The binder, a nanobody, covers a surface of a bacterial YCII-related domain-containing protein where helices lie beside β-strands, mixing hydrophobic patches with polar and charged side chains. All structures and binding changes described here are computed from modelled interfaces, not measured.

Target sequence: MQYLLLIYRNEADLAHANPEERKKISAEYGAYTQSIIQSGHFKAGDGLQPTSTATTVRVRDGKMLTTDGPFAETREQLAGYYLVDAKDLDTALGLAARIPGAKTGSIEVRPVMIYDN

Starting nanobody: QVQLQESGGGLVQPGGSLRLSCAASGFTIRSSDMSWVRQAPGEGREWVSYIDSDDGSTYYADSVKGRFTIARDNVKNTLYLLMDSLKSDDTAVYYCARIIMSPGEYGLGRVRIVWGQGTQVTVSS

Structure prediction before any mutation:
């Protein structure tokens, strides 16, 4: 069963991090990612650029409308994701708890829609 | 250009053995984390085995532990999957995969997977 693990963090924490702290956090994500690849849970994952690079698109009456930034203002911003294969929700929650960002931010665990083939 | 070419699949009876090969070009197999993944008809991809580039540590799915062995030949630049005690449940297309991890500046970096074309293994009496 597949779960999307959505990584949310306060972007202000990034602005205050010194270079050594940034390297440490990057290394923690590298080790975590390697561990879930080695255990067969990893399907996909990427980090996202800051919300300052985001654009929101809507279509109204056949017209494309764009707005700078994410579609909503939030206390924690989407920073990345993993897509994992896990046996059940308890397993997915365990994987999510081990994400480095779980300590300082939030991990949303969302089951992916399943369609029989 | 990075390429992976699997071979060695075929039809085999239960209890039989096969050796799958994955010839790599465009990179040195010793320098990359490598994996075997399989896909049975109508199913998603299932991880089978993994070999760490740094220390050569090997990892296996519970469903294949004790029966399958991942190995690499750095001279031939080839990854192997040695499959023993094959069962009908092992019927699948087997893919070789190169895993490339790049560190992020802050937080999660980038993970890319390069897949081969696959080789069919059929276990049938």
């Amino acid at each position: 069963m597949q779960y999307l693990l959505l990584i949310y963090r306060n972007e202000a924490d990034l602005a205050h991090a010194n270079p050594e702290e940034r390297k440490k956090i990057s290394a923690e994500y590298g080790a975590y990612t390697q561990s879930i690849i080695q255990s067969g849970h990893f399907k996909a994952g990427d980090g996202l650029q800051p919300t300052s690079t985001a654009t929101t698109v809507r279509v109204r009456d056949g017209k494309m409308l764009t707005t700078d930034g994410p579609f909503a203002e939030t206390r924690e911003q989407l920073a990345g994701y993993y897509l994992v294969d896990a046996k059940d929700l308890d397993t997915a929650l365990g994987l999510a708890a081990r994400i480095p960002g779980a300590k300082t931010g939030s991990i949303e665990v969302r089951p992916v829609m399943i369609y029989d083939n | 250009q990075v390429q992976l070419q699997e071979s060695g699949g075929g039809l085999v009876q239960p209890g039989g053995s096969l050796r799958l090969s994955c010839a790599a070009s465009g990179f040195t197999i010793r320098s990359s984390d490598m994996s075997w993944v399989r896909q049975a008809p109508g199913e998603g991809r299932e991880w089978v085995s993994y070999i760490d580039s740094d220390d050569g540590s090997t990892y296996y799915a519970d469903s294949v532990k004790g029966r399958f062995t991942i190995a690499r030949d750095n001279v031939k630049n080839t990854l192997y999957l040695l499959m023993d005690s094959l069962k009908s449940d092992d019927t699948a297309v087997y893919y070789c995969a190169r895993i490339i991890m790049s560190p992020g500046e802050y937080g999660l970096g980038r993970v890319r997977i390069v897949w081969g074309q696959g080789t069919q293994v059929t276990v049938s009496s």

Numbering runs sequentially along each chain, without an antibody scheme. Every mutation is in the binder, and each variant is compared with its parent, the best design so far.

## Variant 1

In the binder's CDR3 loop, M101 rests on target T33, Q34 and I37, Y106 lies near target L14 and I25, and L108 meets target Y29 and Y82. Would I regret ordering M101A+Y106W+L108I?

Result: Probably; predicted binding gets worse. No reliable complex emerges, so contacts cannot show which mutation is responsible.

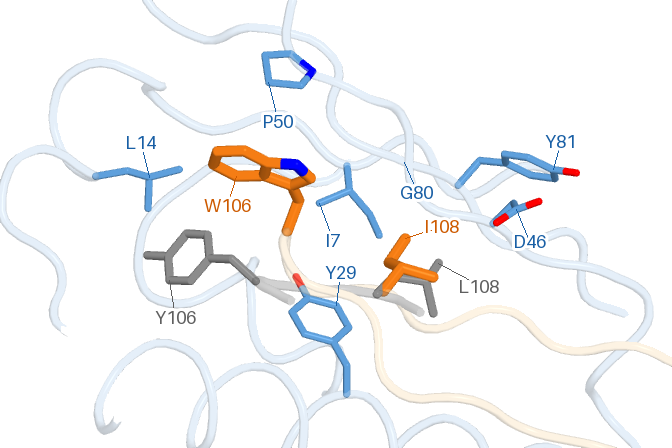
L108I and Y106W near target L14, Y29 and D46, with old side chains gray, new ones orange and target residues blue. The close-ups each come from a single predicted structure, whose polar contacts are dashed; the text counts only contacts that most of the models share.

## Variant 2

Binder E105 only grazes target R22, as binder R110 does target D46. Does E105F+R110Y help or harm binding?

Result: It harms predicted binding. The binder's placement is uncertain, but both mutations remove a charge opposite to a nearby target charge, which may matter even without close contact.

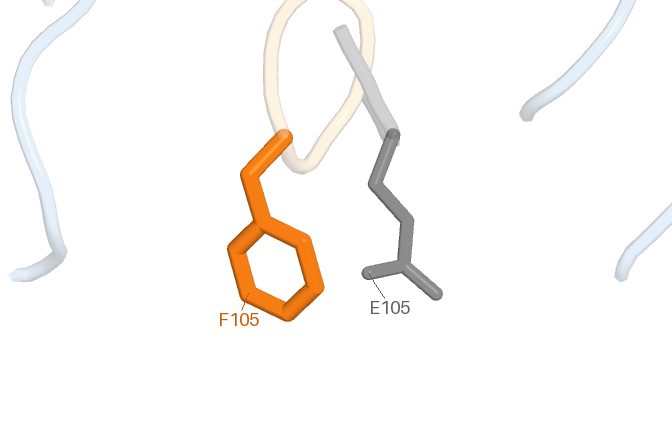
E105F, laid onto the parent's pose.

## Variant 3

Binder I99, early in CDR3, leans on target I37. If the I99Y variant were made, would it lose grip?

Result: No, its modelled grip tightens greatly, and it becomes the parent. Y99 reaches both target I37 and F42. Binder Y106 and V111 gain backbone hydrogen bonds to target R9 and G45 respectively, though binder M101 leaves target Q34. The larger ring probably fills the hydrophobic patch better and helps seat the loop.

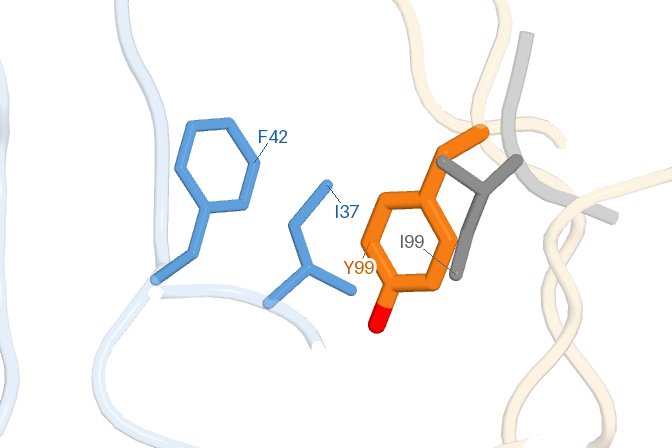
I99Y beside target I37 and F42.

## Variant 4

Binder E105 still just brushes target R22. Is E105D something I'd regret ordering?

Result: Not really; predicted binding is about unchanged, and the parent stays. D105 forms a salt bridge with target R22, while binder V111 loses its packing against target G45. The bridge may barely repay the cost of taking its charges out of water.

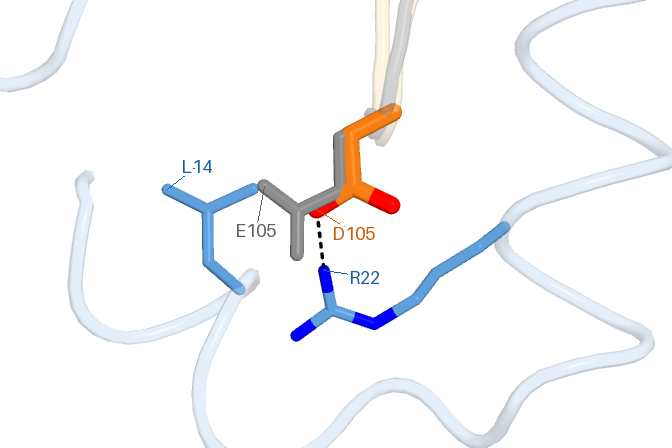
E105D with target L14 and R22.

## Variant 5

Binder M101 touches target T33, and binder L108 sits against target Y29 and Y82. Binder V111 contacts target T33 and F42 and pairs its backbone with target G45. Does M101N+L108W+V111E help or harm?

Result: It greatly harms predicted binding, leaving no dependable pose. A charge beside target F42 could be costly, but the three effects cannot be separated.

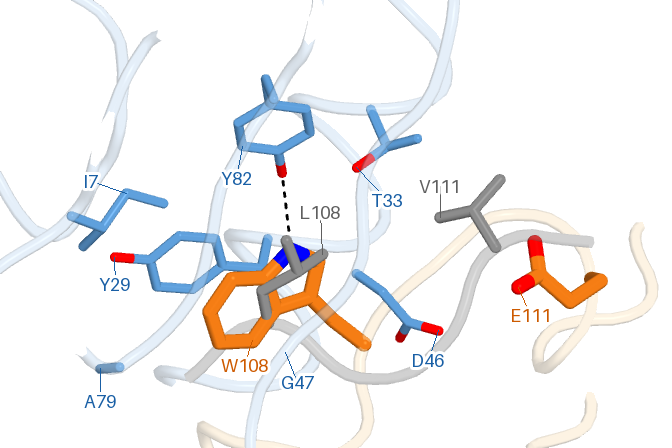
L108W and V111E among target Y29, T33, D46 and Y82.

## Variant 6

Binder Y59, in CDR2, lies against target Q38. Binder G107 hardly reaches target R9 and Y29, and binder R110 skims target G45 and D46. Would Y59N+G107L+R110K loosen the grip?

Result: No, the computed grip tightens, and all three mutations carry forward. N59 hydrogen-bonds to the backbone of target Q38, L107 nestles against target R9, Y29, G47 and A79, and K110 forms a salt bridge with target D46. Binder Y99 loses its packing with target F42. Leucine plausibly fills space that glycine leaves empty, although any of the three could supply the gain.

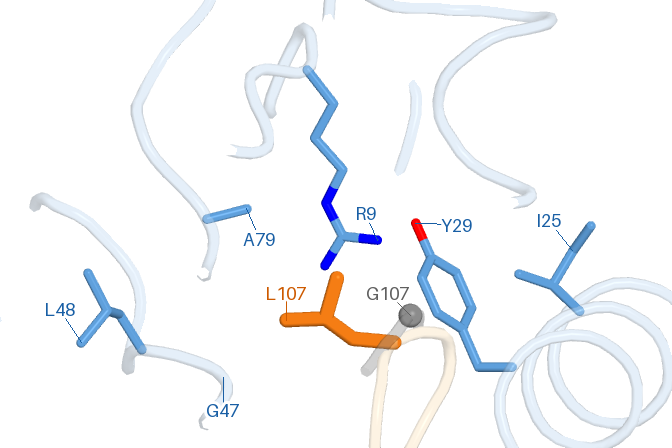
G107L with target R9, Y29, G47 and A79.

## Variant 7

Binder Y50, in CDR2, covers target I37 and Q38, while binder E105 now grazes target S26. Is Y50L+E105D an order I'd regret?

Result: No, predicted binding improves, making this the parent. L50 keeps both contacts, and D105 pairs with target R22. Binder D33 gains a hydrogen bond to target Q38, and binder M101 adds target G30 and T33. Since E105D alone is neutral in an earlier parent, the smaller L50 may be helping the binder settle against the helix, but it is never tested alone.

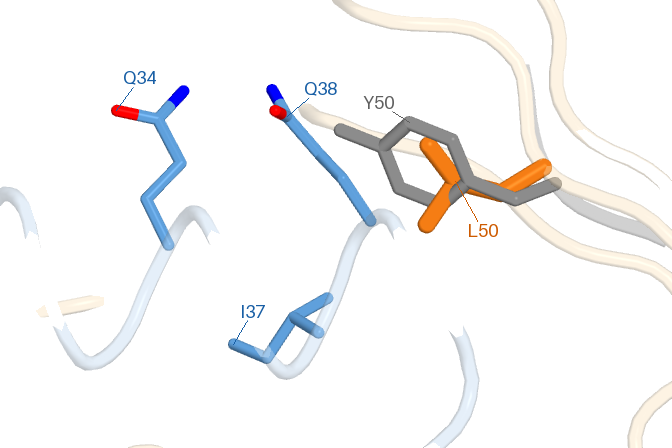
Y50L beside target Q34, I37 and Q38.

## Variant 8

Binder L50 and Y99 both press on target I37, while binder I113 lightly touches target F42 and K43. Does L50F+Y99F+I113Y help or harm?

Result: It harms predicted binding severely. The model finds no trustworthy placement, so crowding by the added rings and loss of the Y99 hydroxyl remain guesses.

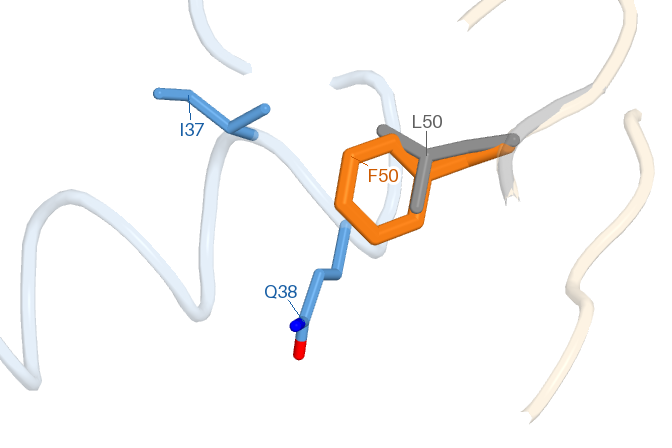
L50F, laid onto the parent's pose near target I37 and Q38.

## Variant 9

Binder Y106 lies among target L14, A17, E21, R22 and I25. It hydrogen-bonds to target E21 and makes backbone hydrogen bonds with target R9 and S26. Would Y106W lose grip?

Result: Yes, its predicted grip loosens. W106 keeps the packing and the bond to target R9, but loses the bonds to target E21 and S26. Extra aromatic surface apparently cannot replace tyrosine's polar fit.

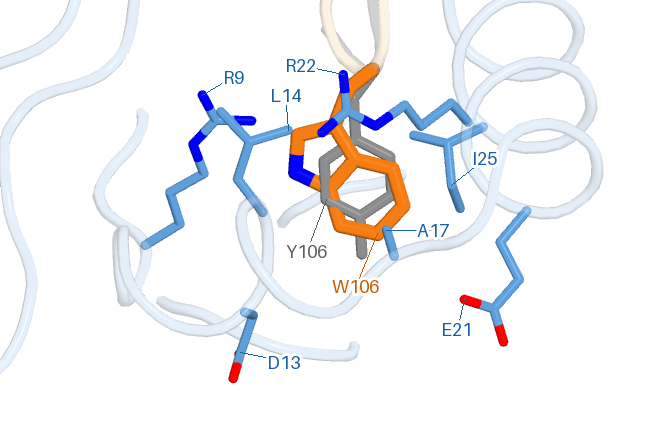
Y106W among target R9, L14, A17, E21, R22 and I25.

## Variant 10

Binder G104 makes a backbone hydrogen bond to target S26. Would I regret ordering G104S?

Result: Probably; computed binding gets far worse. That bond survives, but the binder shifts, its D105 losing the salt bridge to target R22 and its Y106 losing the bond to target R9 and packing with target E21. Glycine likely permits a loop shape that even a small side chain disturbs.

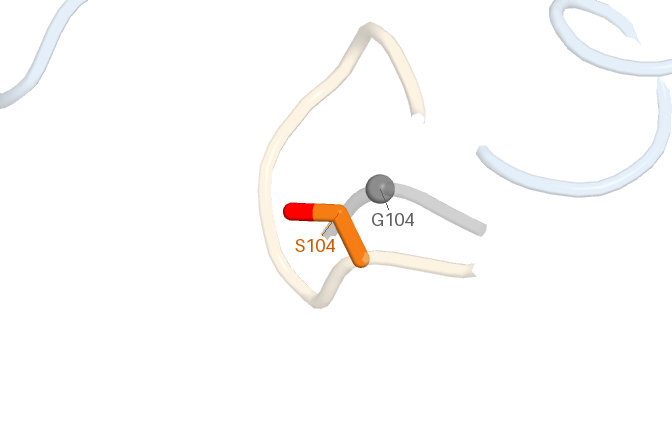
A close view of G104S.

## Variant 11

Binder K110 pairs with target D46, and binder V111 rests on target I37 and F42. Does K110S+V111S help or harm?

Result: It does great harm to predicted binding, and no clear pose remains. Serine offers neither a charge nor much hydrophobic surface, so either loss could be responsible.

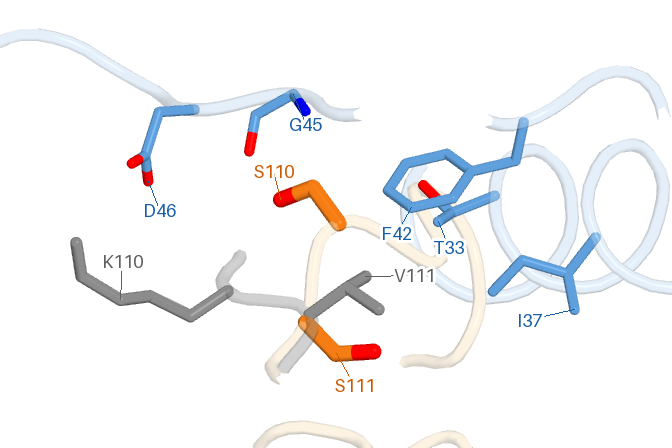
K110S and V111S, laid onto the parent's pose near target I37, F42 and D46.

## Variant 12

Binder Y99 and V111 share target I37, with V111 also meeting target F42. If Y99L+V111L were made, would it lose grip?

Result: Yes, its modelled grip loosens sharply, with no reliable complex to inspect. Both replacements are hydrophobic, which suggests that this patch also demands a particular shape.

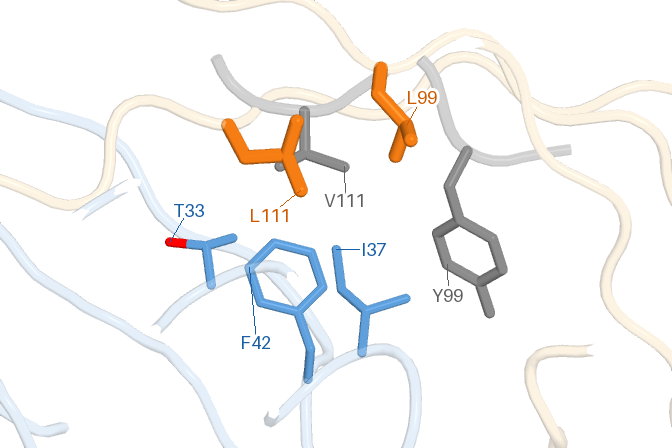
Y99L and V111L with target T33, I37 and F42.

## Variant 13

Binder M101 lies along the target helix from G30 to I37, while binder L107 and L108 share target Y29 and G47. Is M101L+L107M+L108W something I'd regret ordering?

Result: Probably; predicted binding falls steeply. W108 newly reaches target I7 and G80, but L101 loses target G30, and M107 loses target R9 and G47. The salt bridge to target R22 and backbone bond to target R9 also disappear. Tryptophan's bulk may displace the loop, though it is never tried alone.

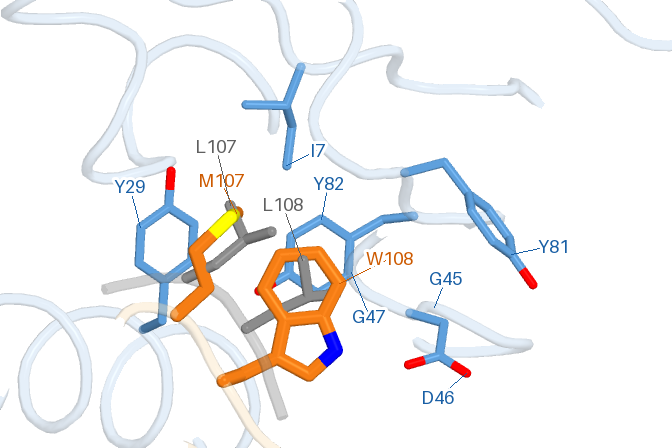
L107M and L108W near target I7, Y29, G47 and Y82.

## Variant 14

Binder L50 and Y99 contact target I37, and binder K110 bridges to target D46. Does L50Y+Y99T+K110I help or harm?

Result: It harms computed binding badly, and the pose is unresolved. Restoring bulk at 50, removing the ring at 99 and losing the charge at 110 could each contribute.

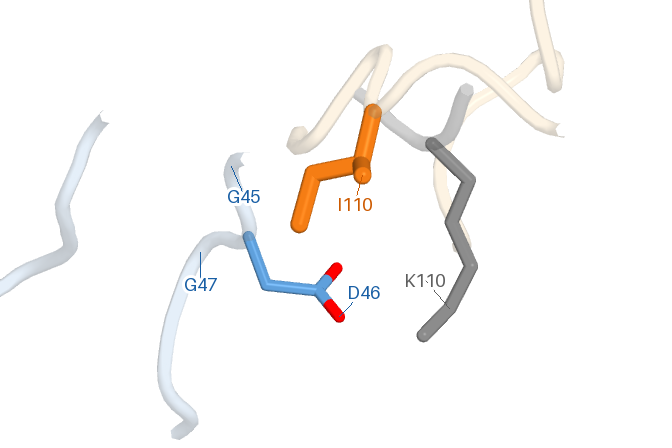
K110I, laid onto the parent's pose beside target G45, D46 and G47.

## Variant 15

Binder D52 hydrogen-bonds to target Q38, and binder D105 pairs with target R22. Would D52L+D105Y lose grip?

Result: Yes, its grip is expected to loosen greatly. No convincing placement emerges. Leucine's side chain cannot hydrogen-bond and tyrosine cannot keep the salt bridge, so either may explain the drop.

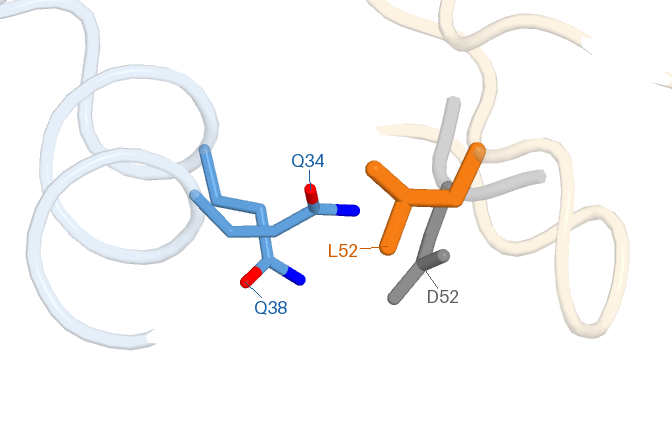
D52L near target Q34 and Q38.

## What this target wants

The best design is variant 7, carrying Y50L+Y59N+I99Y+E105D+G107L+R110K. It is predicted to bind far better than the start, with a confidently modelled interface.

Final sequence: QVQLQESGGGLVQPGGSLRLSCAASGFTIRSSDMSWVRQAPGEGREWVSLIDSDDGSTNYADSVKGRFTIARDNVKNTLYLLMDSLKSDDTAVYYCARYIMSPGDYLLGKVRIVWGQGTQVTVSS

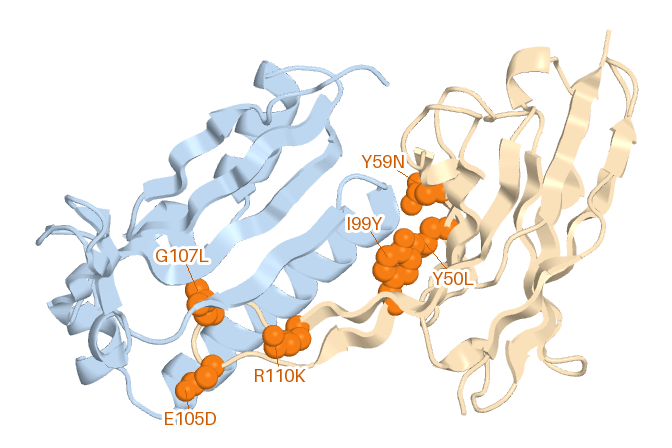
The final complex, with the target pale blue, the binder pale orange and side chains that differ from the start as orange spheres.

The predictions favor an interface carried mainly by CDR3, with closely fitted hydrophobic side chains. Binder Y99 and V111 cover the target's I37 and F42 patch, with binder L50 and M101 alongside, while binder L107 and L108 meet target Y29 and the nearby strands. Only tyrosine at 99 shows a gain in isolation. Single mutations also support keeping binder G104, probably for loop shape, and Y106, for combined packing and hydrogen bonding.

Around this core, the predictions favor polar partners: binder D33, D52 and N59 at target Q38, binder K110 at target D46, and binder D105 at target R22, although that last bridge brings no clear gain alone. They disfavor serine at 104 and tryptophan at 106. Combinations that remove those charges, enlarge binder L108, or replace binder Y99 or V111 also fare poorly.